# A nanobody against a Pedobacter helix-turn-helix protein

The target is a helix-turn-helix type 11 domain-containing protein from Pedobacter, or possibly one domain of it. The nanobody covers a surface made of helices, short strands and connecting loops, where hydrophobic side chains lie among charged ones.

Target sequence: MNAMKVDLNRVITIDALIRQKATGSPDCLAEHLNISRRALFDTLNFMRVQLDAPIVYSKIRRTYTYQEHGSFSFKYRKV

Starting nanobody: EVQLVESGGGLVQAGGSLRLSCAASGSISRIASRRWYRQAPGKQRELVASITASGRIDYVDSVKGRFTISRDNAENTLYLQMNSLKPEDTAVYYCWDLTGGPYATAYWGQGTQVTVSS

Residues are numbered sequentially along each chain, with no antibody numbering scheme. Structures here are computed and the effect of each substitution is inferred from them, so nothing has been measured.

At the start, the binder's CDR1 and CDR2 loops gather around the target's R48, V49 and D52. CDR3 runs along the strand containing target I55 and Y57 and reaches P26 and F41. Each mutant is built on the running best and compared with it, beginning with the starting nanobody.

Mutant 1 is L98Q. In CDR3, the binder's L98 rests against target R48, P54 and I55. Predicted affinity decreases, and the mutant has no reliable placement on the target. Glutamine is close to leucine in size, but its polar amide probably suits this largely nonpolar spot poorly.

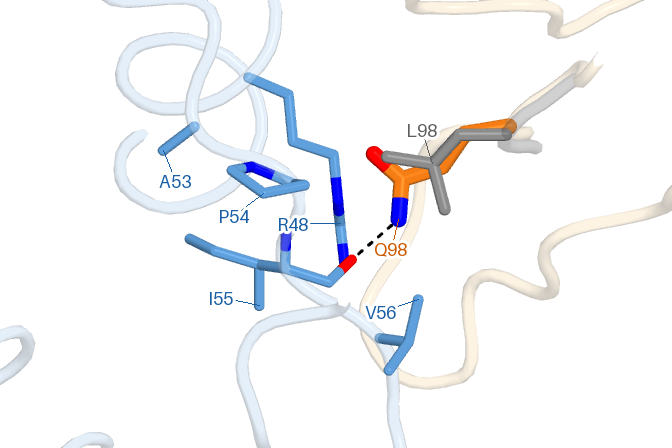
L98Q near target R48, P54 and I55, with the old side chain in gray, the new one in orange and target residues in blue. These views use one predicted model apiece and draw its polar contacts as dashes; a bond that most other predictions lack is treated as absent in the text.

Mutant 2 is T52L. The binder's T52, in CDR2, hydrogen bonds to the backbone of target V49 and touches V49 and D52. The result is a decrease in predicted affinity, with the binding mode left uncertain. Leucine has no hydroxyl and takes more room, so either a lost bond or crowding could be responsible.

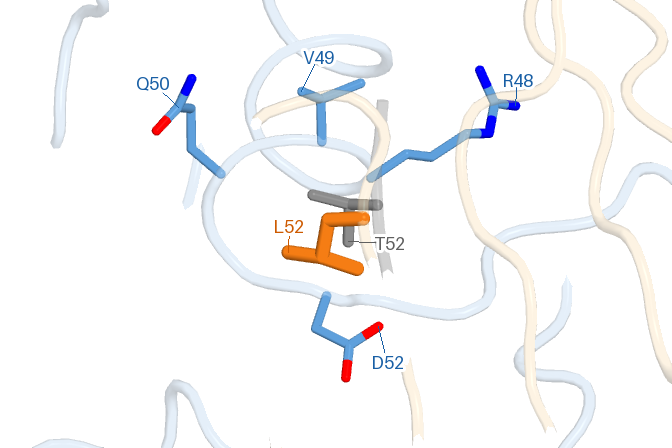
T52L beside target V49 and D52.

Mutant 3, L98T, puts a smaller residue in place of the leucine that meets target R48, P54 and I55. Predicted affinity decreases, and no dependable complex emerges. Threonine is shorter and more polar than leucine, which suggests that the site favors a hydrophobic side chain with some reach.

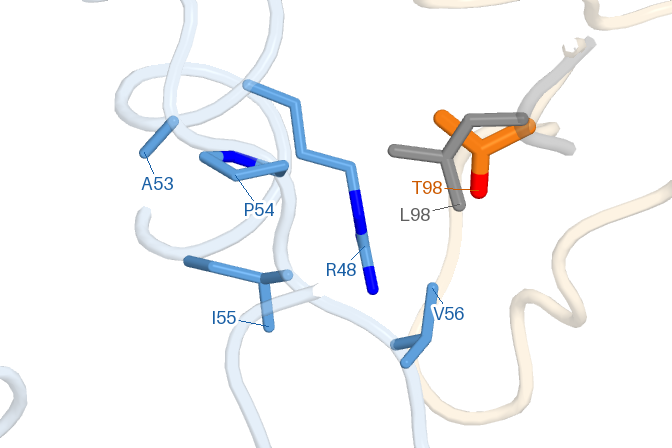
L98T with target R48, P54 and I55.

Mutant 4 is P102L. This CDR3 proline touches target P26 and F41, while its backbone hydrogen bonds to Y64. Predicted affinity increases greatly, and P102L becomes the running best. Leucine keeps all those contacts and adds the target's R37 and L40. It likely extends farther into this hydrophobic pocket than the compact proline ring can, burying more nonpolar surface.

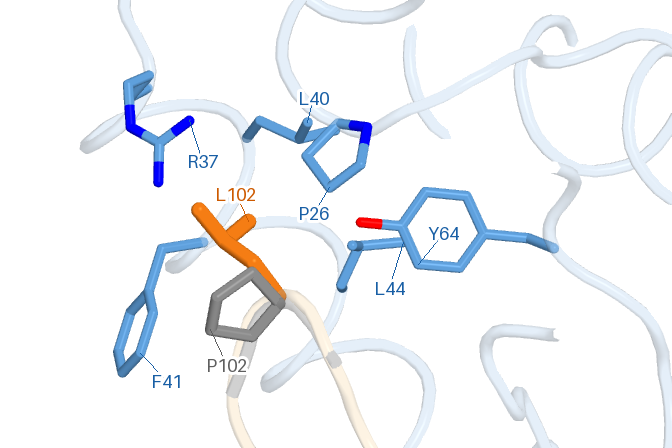
P102L among target P26, R37, L40, F41 and Y64.

Mutant 5 is S54V+L102W. In CDR2, S54 hydrogen bonds to the backbone of target V49, and L102 occupies the pocket lined by target P26, R37, L40 and F41. Together the substitutions decrease predicted affinity. Valine trades the hydrogen bond for nonpolar contact with V49, tryptophan loses L40, and the binder's R56 gains a bond to target Q50. The large ring may fit the pocket less well, but its effect cannot be separated from the valine's.

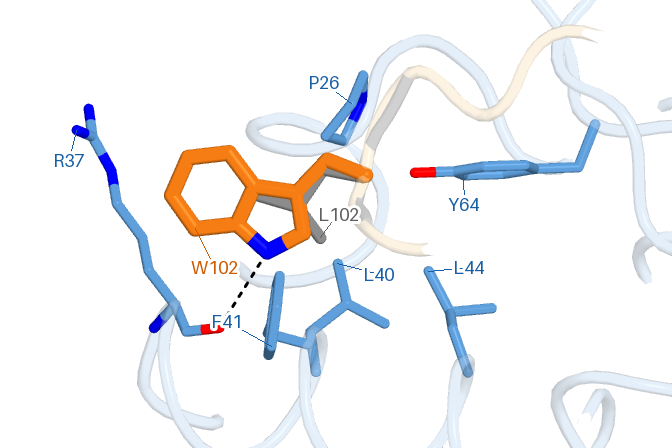
L102W with target P26, R37, L40 and F41.

Mutant 6 is S50R. The binder's small S50, in CDR2, hydrogen bonds to target D52. A large decrease in predicted affinity follows. Arginine does form a salt bridge with D52, but the binder's T52 and S54 both lose their bonds to the target's V49 backbone, and its R35 loses contact with target P54. Making room for the long side chain seems to cost more than the charge pair returns.

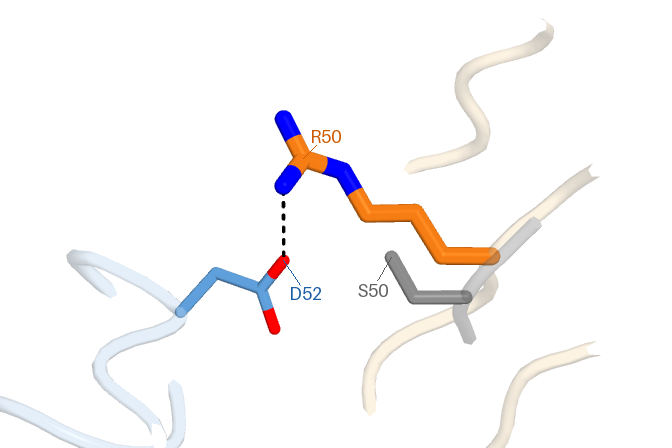
S50R next to target D52.

Mutant 7, L98G+L102F, changes two CDR3 leucines. In the running best, L98 touches target R48, P54, I55 and V56, and L102 sits in the pocket by F41. Predicted affinity decreases sharply, and the pose becomes unreliable. Removing the side chain at 98 could be enough, given the earlier substitutions there, so this says little about phenylalanine at 102.

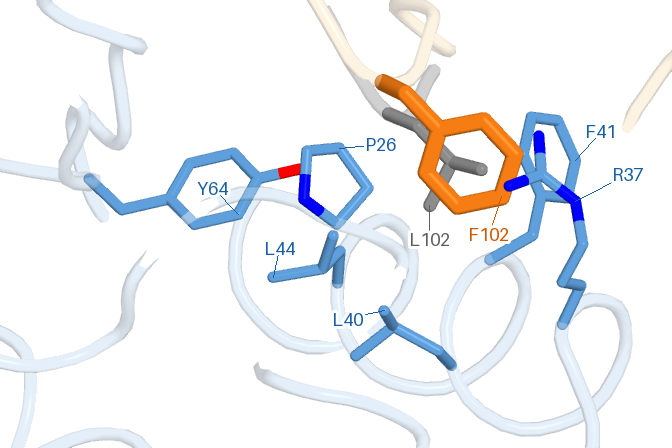
L102F with target P26, R37, L40 and F41.

Mutant 8 is A106E. The binder's A106, late in CDR3, lies against target V56. Predicted affinity is essentially unchanged, and the running best keeps its alanine. Glutamate still touches V56, while a hydrogen bond to target Q67 passes from the binder's W96 to its Y37. The new charge finds no partner and may simply face solvent.

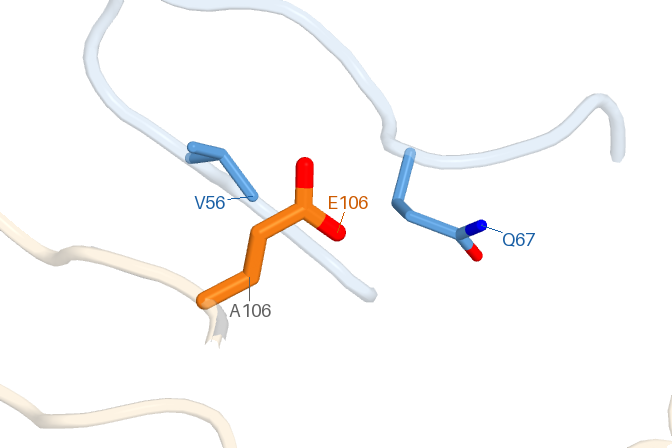
A106E near target V56 and Q67.

Mutant 9 is A53I+L98V. The binder's A53, in CDR2, touches target V49, while L98 spans target R48, P54, I55 and V56. Predicted affinity decreases for the pair. Isoleucine still meets V49, but valine retains only R48. Valine appears too short to reach the strand despite being hydrophobic, though either substitution could contribute to the loss.

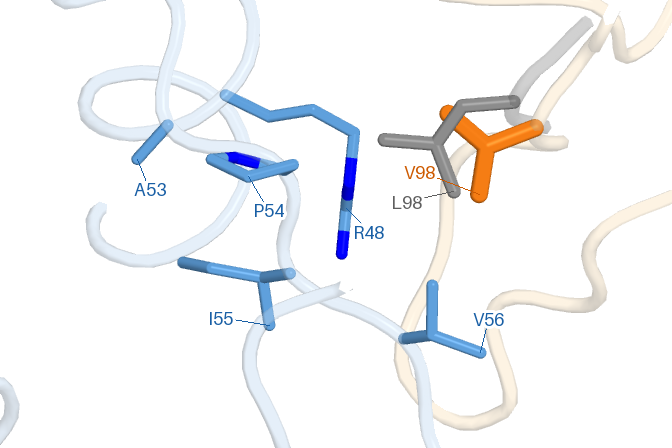
L98V with target R48, P54, I55 and V56.

Mutant 10 is A53I alone, enlarging the alanine that touches target V49. Here too, predicted affinity decreases. Isoleucine has the same partner and gains no other, so the contacts offer no clear explanation. The result does mean that the previous mutant's decrease cannot be assigned to L98V alone.

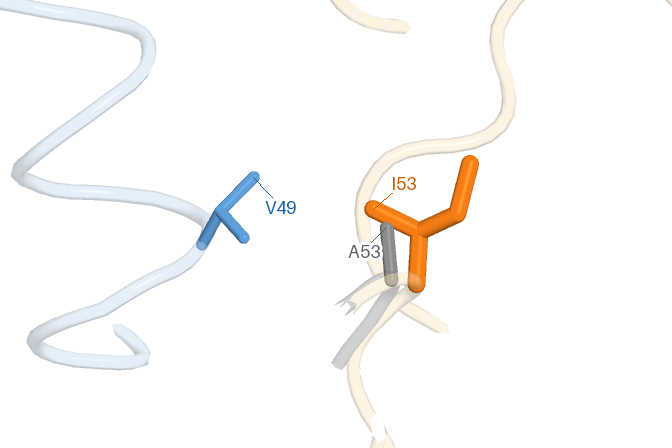
A53I beside target V49.

Mutant 11 is L98P+L102Y, replacing the leucine by the target's P54 and I55 and the leucine by its L40 and F41. The decrease in predicted affinity is large, and the binder's position is unresolved. Proline could distort CDR3 while giving up leucine's reach, and tyrosine brings bulk and a hydroxyl to a hydrophobic pocket. Their shares of the loss are unknown.

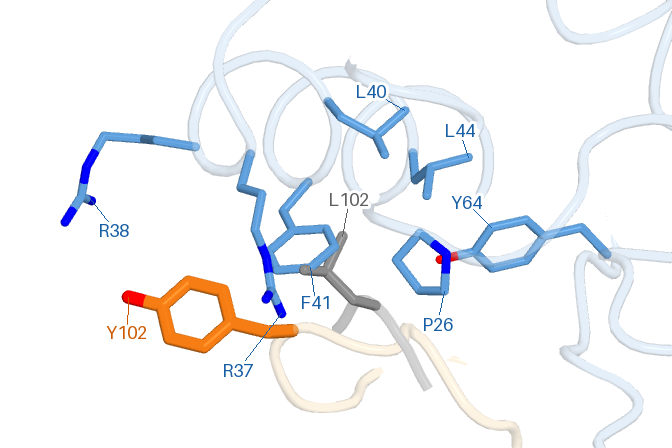
L102Y among target P26, R37, L40, F41 and Y64.

Mutant 12 is R35G. At the end of CDR1, R35 forms salt bridges with target D52 and E68, hydrogen bonds to the D52 backbone and leans against P54. Predicted affinity decreases steeply, leaving no trustworthy model of the complex. Glycine can replace none of these side-chain interactions, and the two target acids presumably miss their shared positive partner.

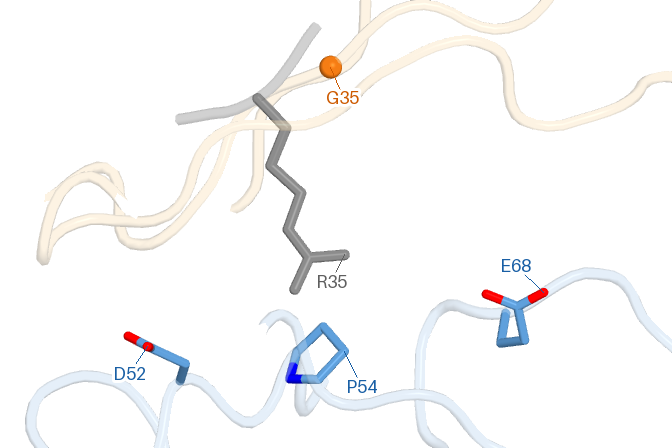
R35G with target D52, P54 and E68.

Mutant 13 is A32P+T99I. The binder's A32, in CDR1, contacts target R48, which T99 in CDR3 only grazes. This combination greatly decreases predicted affinity and yields no convincing pose. Proline may strain CDR1, or isoleucine may disturb CDR3 next to L98, but neither is tested alone.

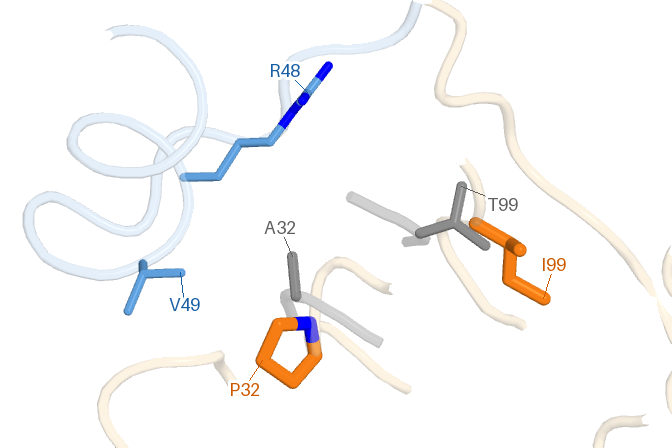
A32P+T99I near target R48 and V49.

Mutant 14 is D58N. The binder's D58, in CDR2, sits close to target D52, placing two negative charges together. Predicted affinity increases, and D58N joins P102L in the running best. Asparagine now hydrogen bonds to D52. With almost the same shape as aspartate, it likely turns a repulsion into an attraction without needing extra room.

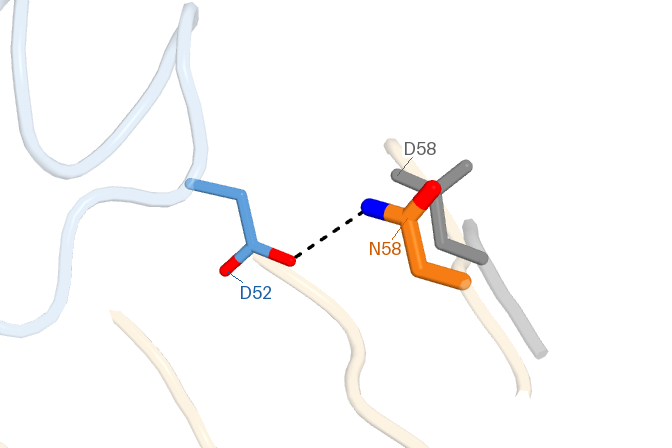
D58N next to target D52.

Mutant 15 is L102P+A106D. L102 fills the pocket around target L40 and F41, and A106 touches target V56. Predicted affinity decreases by a wide margin. The restored proline gives up R37 and L40, while aspartate stays against V56. Elsewhere the binder's S33 gains a bond to target D52, but several contacts go, including that of L98 with target I55. Undoing P102L is the likely main cause, given mutant 4, although A106D may contribute.

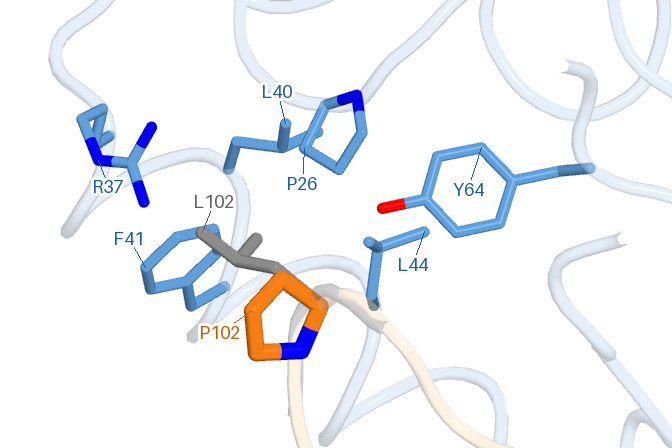
L102P with target P26, R37, L40 and F41.

Mutant 16, S50F, replaces the serine that hydrogen bonds to target D52. There is a large decrease in predicted affinity, and the model settles on no reliable arrangement. Phenylalanine cannot make that bond and is much bulkier. Since arginine also fares poorly despite its complementary charge, limited space is the simplest shared explanation.

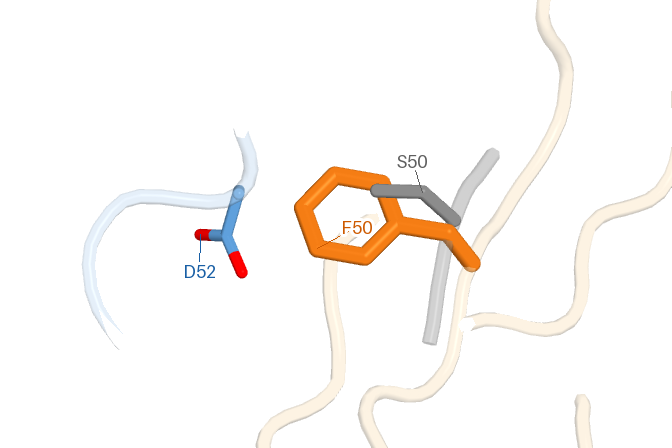
S50F beside target D52.

Mutant 17 is S54A+G100E. The binder's S54 hydrogen bonds to the target's V49 backbone, and G100 in CDR3 lies just within reach of target R48. Predicted affinity increases, and both substitutions enter the running best. Alanine makes nonpolar contact with V49, glutamate reaches target N45, and the binder's R56 loses a bond to the target's Q50 backbone. Either new contact might account for the gain, and the serine's hydrogen bond appears dispensable in this combination.

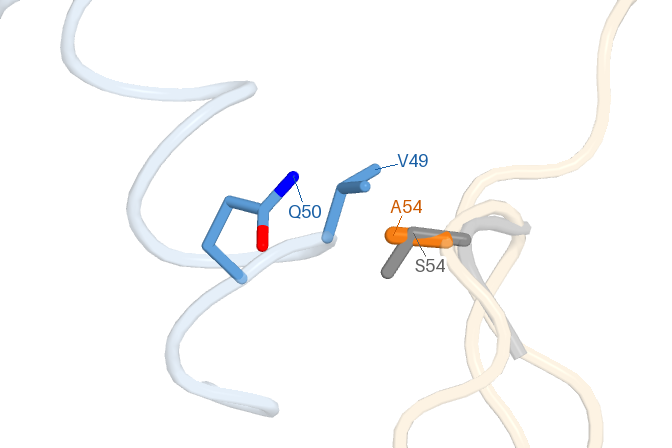
S54A near target V49 and Q50.

The best design overall is S54A+D58N+G100E+P102L. Its predicted affinity is far higher than that of the starting nanobody, and its interface is modelled with confidence.

Final nanobody: EVQLVESGGGLVQAGGSLRLSCAASGSISRIASRRWYRQAPGKQRELVASITAAGRINYVDSVKGRFTISRDNAENTLYLQMNSLKPEDTAVYYCWDLTEGLYATAYWGQGTQVTVSS

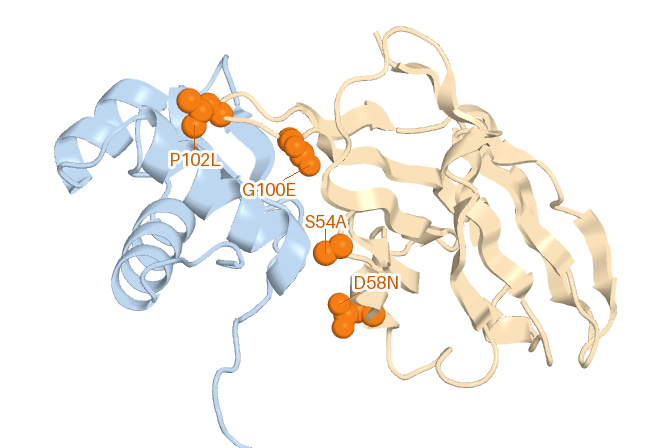
The final complex, with the target in pale blue, the binder in pale orange and side chains that differ from the start as orange spheres.

The predictions favor two leucines in the binder's CDR3. One, at 98, bridges target R48 and the stretch from P54 to V56, and every mutant that replaces it fares worse. The other, at 102, fills the pocket formed by target P26, R37, L40 and F41. Proline is a poorer fit there, while aromatic rings appear only in unfavorable pairs and remain untested alone. Alongside them, the binder's A104 holds a backbone hydrogen bond to target Y57.

Around target D52, the predictions favor well-sized polar partners: arginine at binder position 35, which also reaches target E68, a small serine at 50 and a neutral asparagine at 58. Beside target V49, they favor threonine at 52 and alanine at 53. Alanine at 54 and glutamate at 100 are supported only as a pair, and 106 tolerates glutamate without benefit. The computed results argue against polar or shortened side chains at 98, added bulk at 50, 52 or 53, removal of the arginine at 35, and a negative charge facing the target's D52.